A loop tryptophan stood out at the binding site on the target, an IS200/IS605 family transposase from Oscillatoriophycideae. The binder was an antibody Fv. All structures were modelled, and changes in binding were judged by computation, with nothing measured at the bench.

Target sequence: MARSLRAFAHSFCSIQIHMVFVTKYRHPVLTEQIESDLIELCRSICAKNRSYLIEAKADLEMKDHLHLLIDLAPDVAVSKIANTMKTVTSREIRKRYGAELKPYYWKPVFWKRGYCAVSGGGASLEVIKSYIQSQGKDD

Starting Fv: VH: QVQLVQSGAEVKKPGSSVKVSCKASGYTFTDGVMHWVRQAPGQGLEWIGVIDPEEDAPAYNQKFKGRATITADKSTSTAYMELSSLRSEDTAVYYCARAVSMIDDTLFAMGVWGQGTLVTVSS VL: QIQLTQSPSSLSASVGDRVTITCSASSSVKYMYWYQQKPGKAPKAWIYKTNKLVSGVPSRFSGSGSGTDYTLTISSLQPEDFATYYCQQVSSPSVTFGGGTKVEIK

Co-folded model of the target and the binder:
């Protein structure tokens, strides 16, 4: 591989990350109302971290995972923004929808621990799909 | 191999307490939930409660609330069920059980069971 | 709390007979789960998500139902099917079992 100098300037950075959060116990709790609030919270968190939420969508059929596509600032750790999103969205959704969530959660939780994050591109969708399908599998 | 090994049989007096242990192996202990179920001689299955070891989050059948205490020790991959104020009707085999899969609602399908622990309560 | 009523509580049948066990819930449930238990042994998961057989369960077993009414069927009873069968529902985190159906071979 030939070495090349990559010109780097702050205005030319585009780092796209696909990210997935799965609901604790895979309960189908991502209703249209909760999805709408999650998207607004995630958009705000991205903005506070000099990043941009390109797309967000909850699974329409299972309602148990949230897909995000983020244009991440180069100085923001993926783990930092993921953990911030999970913490803030969990707190706010549990605050706003406590009665609706009570049948599903007996302790203050919302997301399954962990997340999937991959760099953008067509192949990333297959990695995300495999990750989602493996959640909760017992070996 | 996923395996649940329980503590041995116990004989107890009315009014006392018993603590049954369930040691898990063959999987990451914090990746699922542990149920406790009992079966009195000649009787059916009765759910006592569940714990999520990751969250340290027990939940109980209303019938046992106040008498049952379910705990987990992540460092030893061991769940415990303690039942206080024992009565003769608490004589039963006590099982721990774990879900086989977490896809959909299968988290609560109990695919792996311990061997059972006989607790006899007699004067 | 959802109550499960199994019927019959016991039955006696000949090898080759078709056996049907019913489980009725006091209110609608999404899925029914079934367990087989032989004397002196822990229960074994048998049918999950209403109609899916656990690996190793013979194809003569089937499950069906929806809402409040569910069944387990053995199409051609075999001697090794002597056991007690329990239905189970989940209303997370709560679990309820039916009273059991004891199947005896003549």
């Amino acid at each position: 591989m030939a070495r090349s100098l990559r010109a780097f300037a702050h205005s030319f950075c585009s780092i796209q990350i696909h990210m997935v959060f799965v609901t604790k116990y895979r309960h189908p709790v991502l209703t249209e109302q909760i999805e709408s609030d999650l998207i607004e919270l995630c958009r705000s968190i991205c903005a506070k971290n000099r990043s941009y939420l390109i797309e967000a969508k909850a699974d329409l059929e299972m309602k148990d995972h949230l897909h995000l596509l983020i244009d991440l600032a180069p100085d923001v750790a993926v783990s930092k923004i993921a953990n911030t999103m999970k913490t803030v969205t969990s707190r706010e959704i549990r605050k706003r929808y406590g009665a609706e969530l009570k049948p599903y959660y007996w302790k203050p939780v919302f997301w399954k621990r962990g997340y999937c994050a991959v760099s953008g591109g067509g192949a990333s969708l297959e990695v995300i799909k495999s990750y989602i399908q493996s959640q909760g599998k017992d070996d | 191999q996923v395996q649940l090994v329980q503590s041995g049989a116990e004989v107890k007096k009315p009014g006392s307490s018993v603590k049954v242990s369930c040691k898990a192996s063959g999987y990451t202990f914090t990746d699922g939930v542990m149920h406790w179920v009992r079966q009195a001689p000649g009787q059916g299955l009765e759910w006592i409660g569940v714990i999520d070891p990751e969250e340290d989050a027990p939940a109980y059948n209303q019938k046992f609330k106040g008498r049952a205490t379910i705990t987990a020790d992540k460092s030893t991959s061991t769940a415990y069920m303690e039942l206080s104020s024992l009565r003769s009707e608490d004589t039963a085999v006590y099982y721990c059980a774990r879900a086989v899969s977490m896809i959909d609602d299968t988290l609560f399908a109990m695919g792996v069971w311990g061997q059972g622990t006989l607790v006899t309560v007699s004067s | 709390q959802i109550q499960l009523t199994q019927s019959p509580s016991s039955l006696s049948a000949s090898v080759g007979d078709r056996v049907t066990i019913t489980c009725s819930a006091s209110s609608s449930v999404k899925y029914m789960y079934w367990y087989q238990q032989k004397p002196g042994k822990a229960p074994k998961a048998w049918i999950y998500k209403t109609n899916k057989l656990v690996s190793g369960v013979p194809s003569r077993f089937s499950g069906s139902g929806s809402g409040t009414d569910y069944t387990l069927t053995i199409s051609s009873l075999q001697p090794e099917d002597f056991a007690t069968y329990y239905c189970q529902q989940v209303s997370s985190p709560s679990v309820t079992f039916g009273g059991g159906t004891k199947v005896e071979i003549k």

Numbering ran sequentially along each chain. Binder residues were labelled heavy or light, and unlabelled residues belonged to the target. In the starting model, acidic residues of CDR-H2 met Lys24 and Arg113, heavy Val33 and heavy Leu107 lay against Tyr25, and heavy Ala59 and light Pro93 rested on Trp106. CDR-H3 also reached the target's C-terminal tail. Each mutant was built on and compared with the reference, the best design up to that point.

Heavy D52Y/light S92D replaced an aspartate that formed a salt bridge with Lys24 and both hydrogen-bonded to and leaned on Tyr25, along with a serine that grazed Pro103, Tyr104 and Trp106. Given these substitutions, the mutant was expected to fall far short of the reference in binding. No reliable pose emerged. Losing the charge pair with Lys24 was a plausible cause, though the two changes were not separated.

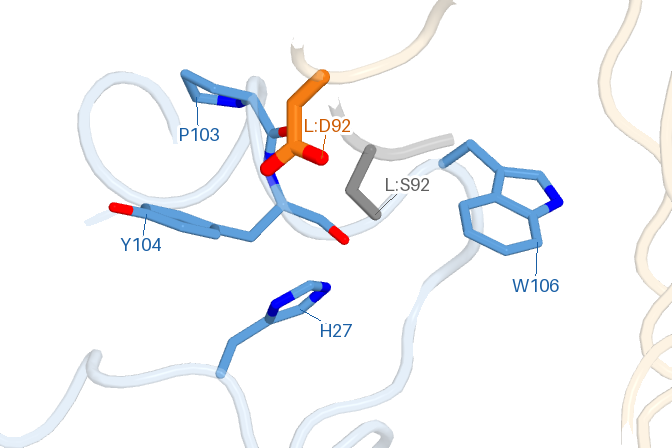
Light S92D near Pro103, Tyr104 and Trp106, with the old side chain gray, the new one orange and target residues blue. Dashes in these pictures mark polar contacts in a single prediction; only those that persist from model to model count as bonds in the text.

Heavy A57V/A59V enlarged two alanines. The first made a backbone hydrogen bond to Trp106 and touched Lys107, and the second sat against Trp106. With both valines, the complex was predicted to form less readily. The Fv could not be placed with confidence, perhaps because branched side chains crowded this close approach.

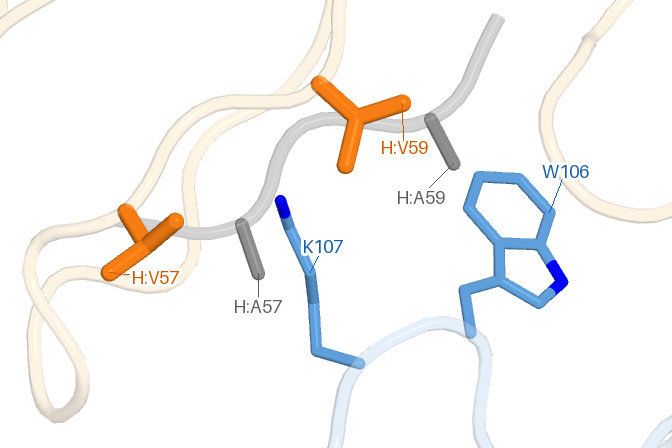
Heavy A57V/A59V beside Trp106 and Lys107.

Heavy M102E exchanged a methionine that lay against Gly136 and shared a backbone hydrogen bond with it. Judged against the reference, the substitution conferred improved predicted binding, and it was carried forward. The glutamate contacted Lys137 but sat near the like charge of Asp138, while heavy Ser101 gained hydrogen bonds to the backbone of Gly136 and Lys137. The benefit may have come from this rearrangement along the tail more than from the charge.

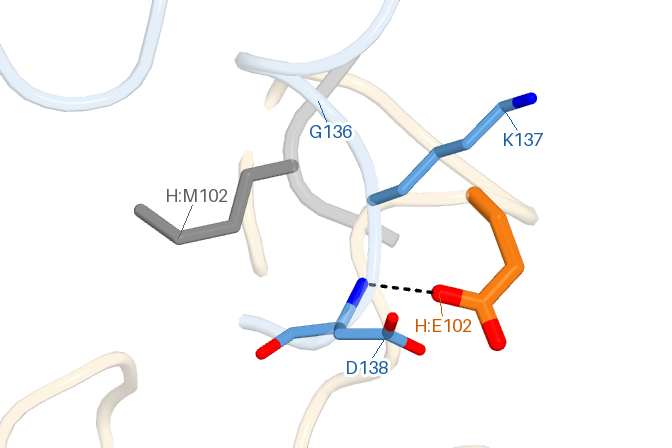
Heavy M102E with Gly136, Lys137 and Asp138.

Heavy A99H altered a residue with no steady hold on the target. Its computed effect on binding was unfavorable. The model settled on no dependable pose, and the contacts offered no explanation.

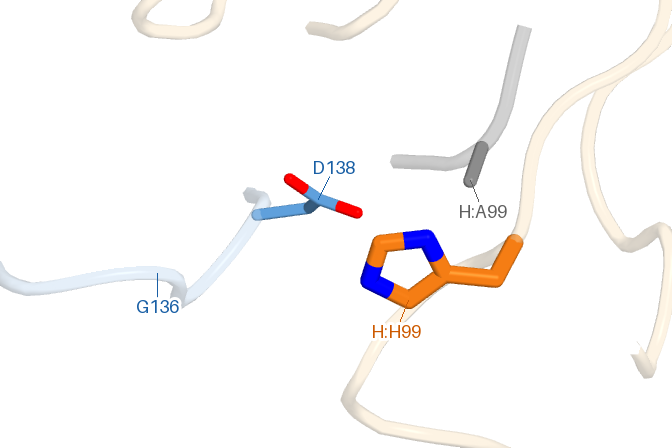
Heavy A99H with Gly136 and Asp138.

Heavy E55W/A99N changed the same alanine together with a glutamate that paired with Lys24 and also touched Lys107 and Val109. The mutant was expected to bind far less well than the reference. Its placement was uncertain. A bulky, neutral indole probably suited the lysines poorly, but the asparagine could also have contributed.

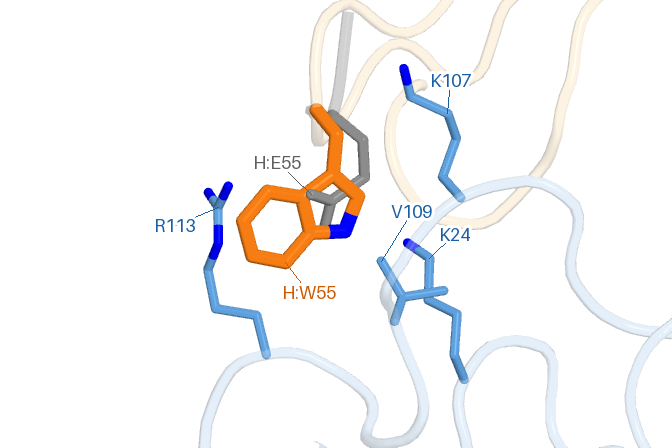
Heavy E55W among Lys24, Lys107, Val109 and Arg113.

Heavy G32Y/V100L enlarged two residues that lacked consistent target contacts. With this pair, the complex was predicted to form much more readily, and the mutant became the reference. The tyrosine still made no steady contact and the leucine only brushed Asp139, but the pose shifted. Heavy Ile103 now met Tyr25 and Arg26, and heavy Glu102 met Gly136. In exchange, heavy Val33 left Tyr25, heavy Glu54 lost a salt bridge to Arg113, and heavy Ser101 lost its bond to Gly136. The gain seemed indirect, possibly through reshaped loops, and could not be assigned to either substitution.

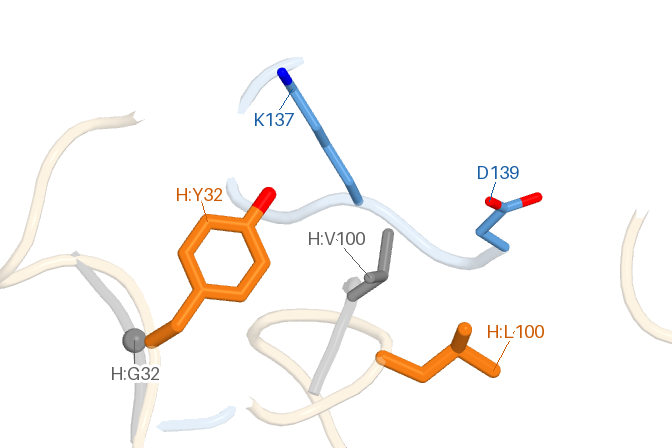
Heavy G32Y/V100L with Lys137 and Asp139.

Heavy D52P/L107H replaced the aspartate that engaged Lys24 and Tyr25 and a leucine that also rested on Tyr25. Relative to the reference, the pair conferred greatly diminished predicted binding. No trustworthy pose was found. Proline could supply neither the charge nor the side-chain hydrogen bond, and histidine was more polar than leucine, so Tyr25 may have lost two suitable partners.

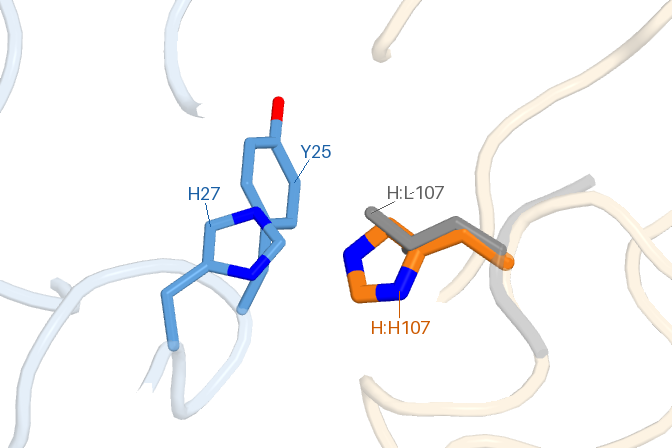
Heavy L107H near Tyr25 and His27.

Heavy A57P/I103Y changed the alanine bonded to Trp106 and an isoleucine in contact with Tyr25, Arg26, Gly136 and Asp138. The predicted effect on binding was strongly unfavorable. The tyrosine hydrogen-bonded to the backbone of Gly136 and Lys137 but gave up Arg26 and Asp138. The proline only skimmed Trp106 and Lys107. Heavy Glu54 regained its bridge to Arg113, while heavy Glu55 no longer packed against Lys24. Proline's lack of an amide hydrogen may have cost the backbone bond to Trp106, although either substitution could have driven the decline.

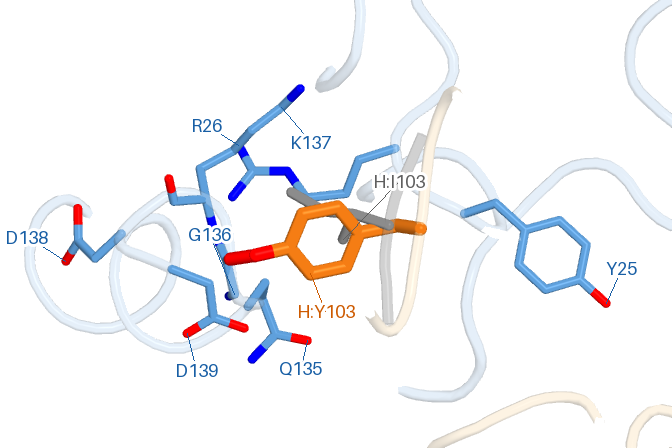
Heavy I103Y with Tyr25, Arg26 and the tail from Gln135 to Asp139.

Heavy E55D/F108Q shortened the glutamate that by then bridged Lys24 and Arg113, and removed a phenylalanine lying against Trp106. Given both changes, the mutant was expected to trail the reference in binding by a wide margin. The aspartate paired with Lys107 instead, and the glutamine scarcely reached Pro103. Heavy Val33 picked up Tyr25 and Trp106, but heavy Glu54 lost its backbone bond to Arg113. Both the acid's reach and the aromatic cover on Trp106 may have mattered.

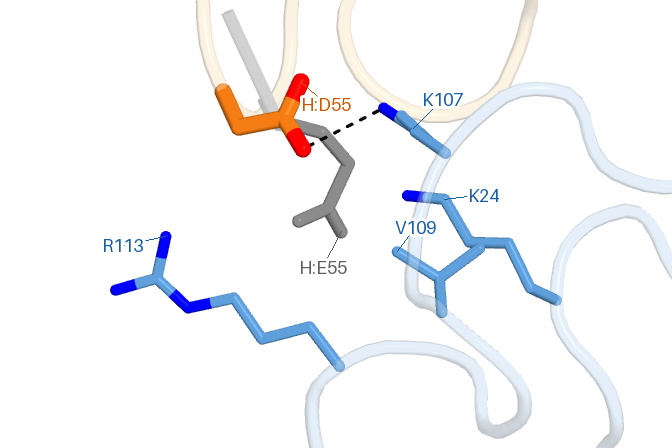
Heavy E55D among Lys24, Lys107, Val109 and Arg113.

Heavy D52Y/I103F put aromatic rings in place of the aspartate at Lys24 and Tyr25 and the isoleucine between Tyr25, Arg26 and the tail. The complex was predicted to form far less readily. No pose was well supported. Both mutants carrying heavy D52Y had fared badly, which cast suspicion on that substitution without clearing the phenylalanine.

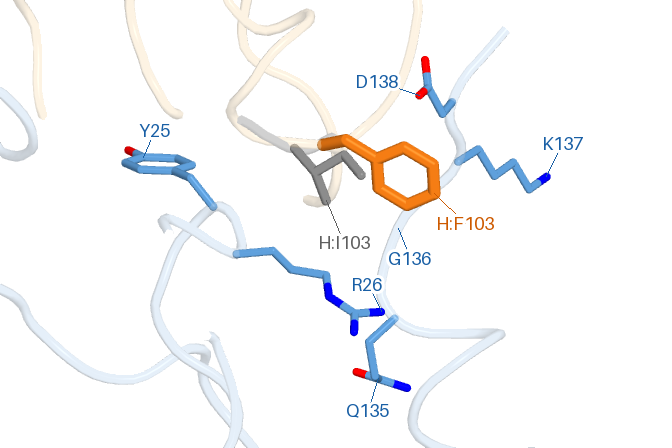
Heavy I103F with Tyr25, Arg26, Gly136 and Asp138.

Heavy D52W/S101K replaced that same partner of Lys24 and Tyr25, plus a serine hydrogen-bonded to the Lys137 backbone. Judged against the reference, the substitutions conferred much weaker computed binding. The binding geometry was unresolved. Removing an acid near Lys24 and adding a positive charge near Lys137 could each have worsened the electrostatic match.

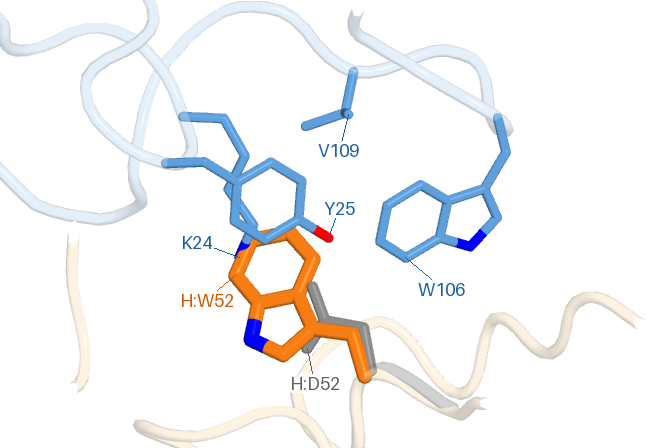
Heavy D52W near Lys24, Tyr25, Trp106 and Val109.

Heavy Y32W/E102M exchanged a tyrosine without steady contacts and returned the glutamate touching Gly136 to methionine. The modelled effect on binding was favorable, and this mutant became the reference. The tryptophan lay against Lys137 and Asp138, while the methionine contacted Tyr25 and Lys137 and shared a backbone hydrogen bond with the latter. Heavy Asp31 gained a salt bridge to Lys137 and heavy Asp56 a backbone bond to Lys107, though heavy Ile103 left Tyr25. A fuller grip on the tail probably helped. Since glutamate had earlier outranked methionine, either the preference at heavy position 102 depended on its surroundings or the tryptophan outweighed a cost.

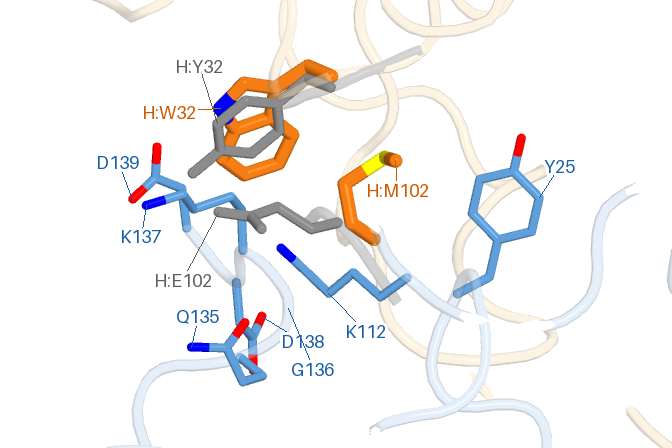
Heavy Y32W/E102M with Tyr25, Gly136, Lys137 and Asp138.

Heavy I103V/light S92I trimmed the isoleucine touching Arg26, Gly136 and Asp138 and replaced a serine bonded to the Pro103 backbone. The mutant was expected to roughly equal the reference in binding, and it was not kept. The valine retained Arg26 and Gly136, and light Ile92 nestled against Pro103, Tyr104 and Trp106. Heavy Ser101 gained a hydrogen bond to Asp138 as heavy Asp104 lost one to His27. The gains and losses appeared to cancel.

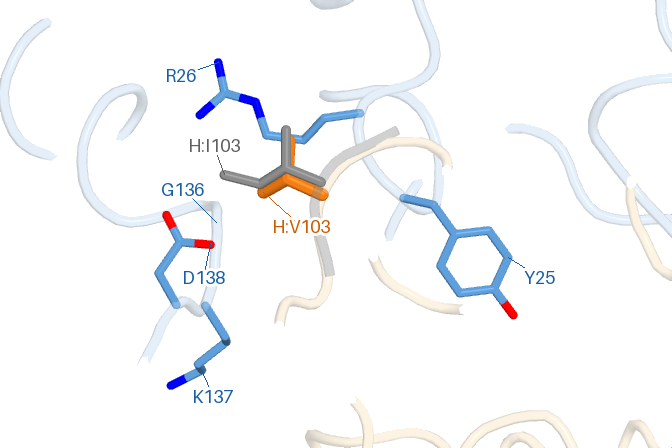
Heavy I103V beside Arg26, Gly136 and Asp138.

Heavy A57T/L107P changed the alanine at Trp106 and Lys107 and the leucine that now spanned Tyr25 and Trp106. With these substitutions, the complex was predicted to form much less readily. No convincing pose resulted. Threonine may have crowded the target loop, as suspected for valine, and proline may have bent CDR-H3 while removing nonpolar contact with both rings.

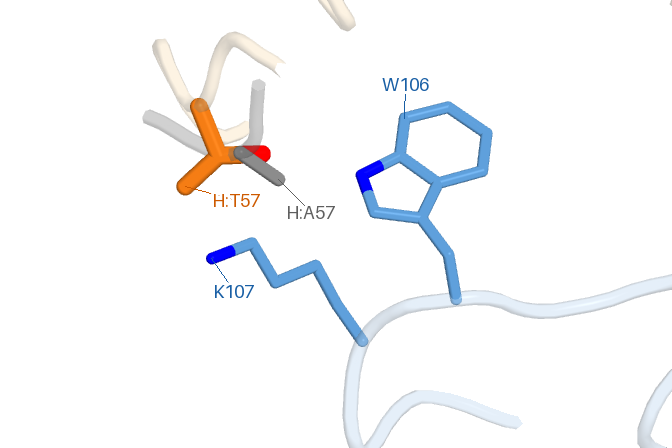
Heavy A57T beside Trp106 and Lys107.

The best design overall was the heavy Y32W/E102M mutant, which differed from the start only by heavy G32W/V100L. Its predicted binding was far better than that of the starting Fv, and its interface was modelled with moderate confidence.

Final Fv: VH: QVQLVQSGAEVKKPGSSVKVSCKASGYTFTDWVMHWVRQAPGQGLEWIGVIDPEEDAPAYNQKFKGRATITADKSTSTAYMELSSLRSEDTAVYYCARALSMIDDTLFAMGVWGQGTLVTVSS VL: QIQLTQSPSSLSASVGDRVTITCSASSSVKYMYWYQQKPGKAPKAWIYKTNKLVSGVPSRFSGSGSGTDYTLTISSLQPEDFATYYCQQVSSPSVTFGGGTKVEIK

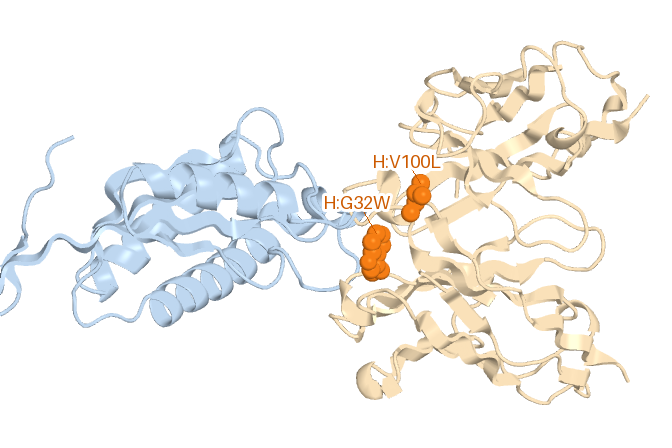
The whole final complex, with the target pale blue, the binder pale orange and the side chains of heavy G32W/V100L as orange spheres.

Taken together, the predictions favored acids facing Lys24 and Arg113: heavy Asp52, which also hydrogen-bonded to Tyr25, and the longer heavy Glu54 and heavy Glu55. Around Trp106 they favored small side chains at heavy 57 and 59, an intact backbone bond from heavy Ala57, and nonpolar cover from heavy Phe108 and heavy Leu107, which also served Tyr25. Along the tail they favored a large aromatic at heavy 32 together with leucine at heavy 100, supported by salt bridges from heavy Asp31 and heavy Arg98 and by hydrogen bonds from heavy Ser101 and heavy Met102 to the Lys137 backbone. Glutamate also served at heavy 102, and valine at heavy 103 was tolerated alongside isoleucine at light 92.

The changes to avoid, inferred mostly from paired substitutions, were removing or shortening the acids at heavy 52 and 55, enlarging the alanines at heavy 57, 59 and 99, placing an aromatic at heavy 103, and trading the hydrophobic side chains at heavy 107 and 108 for polar residues or, at heavy 107, proline.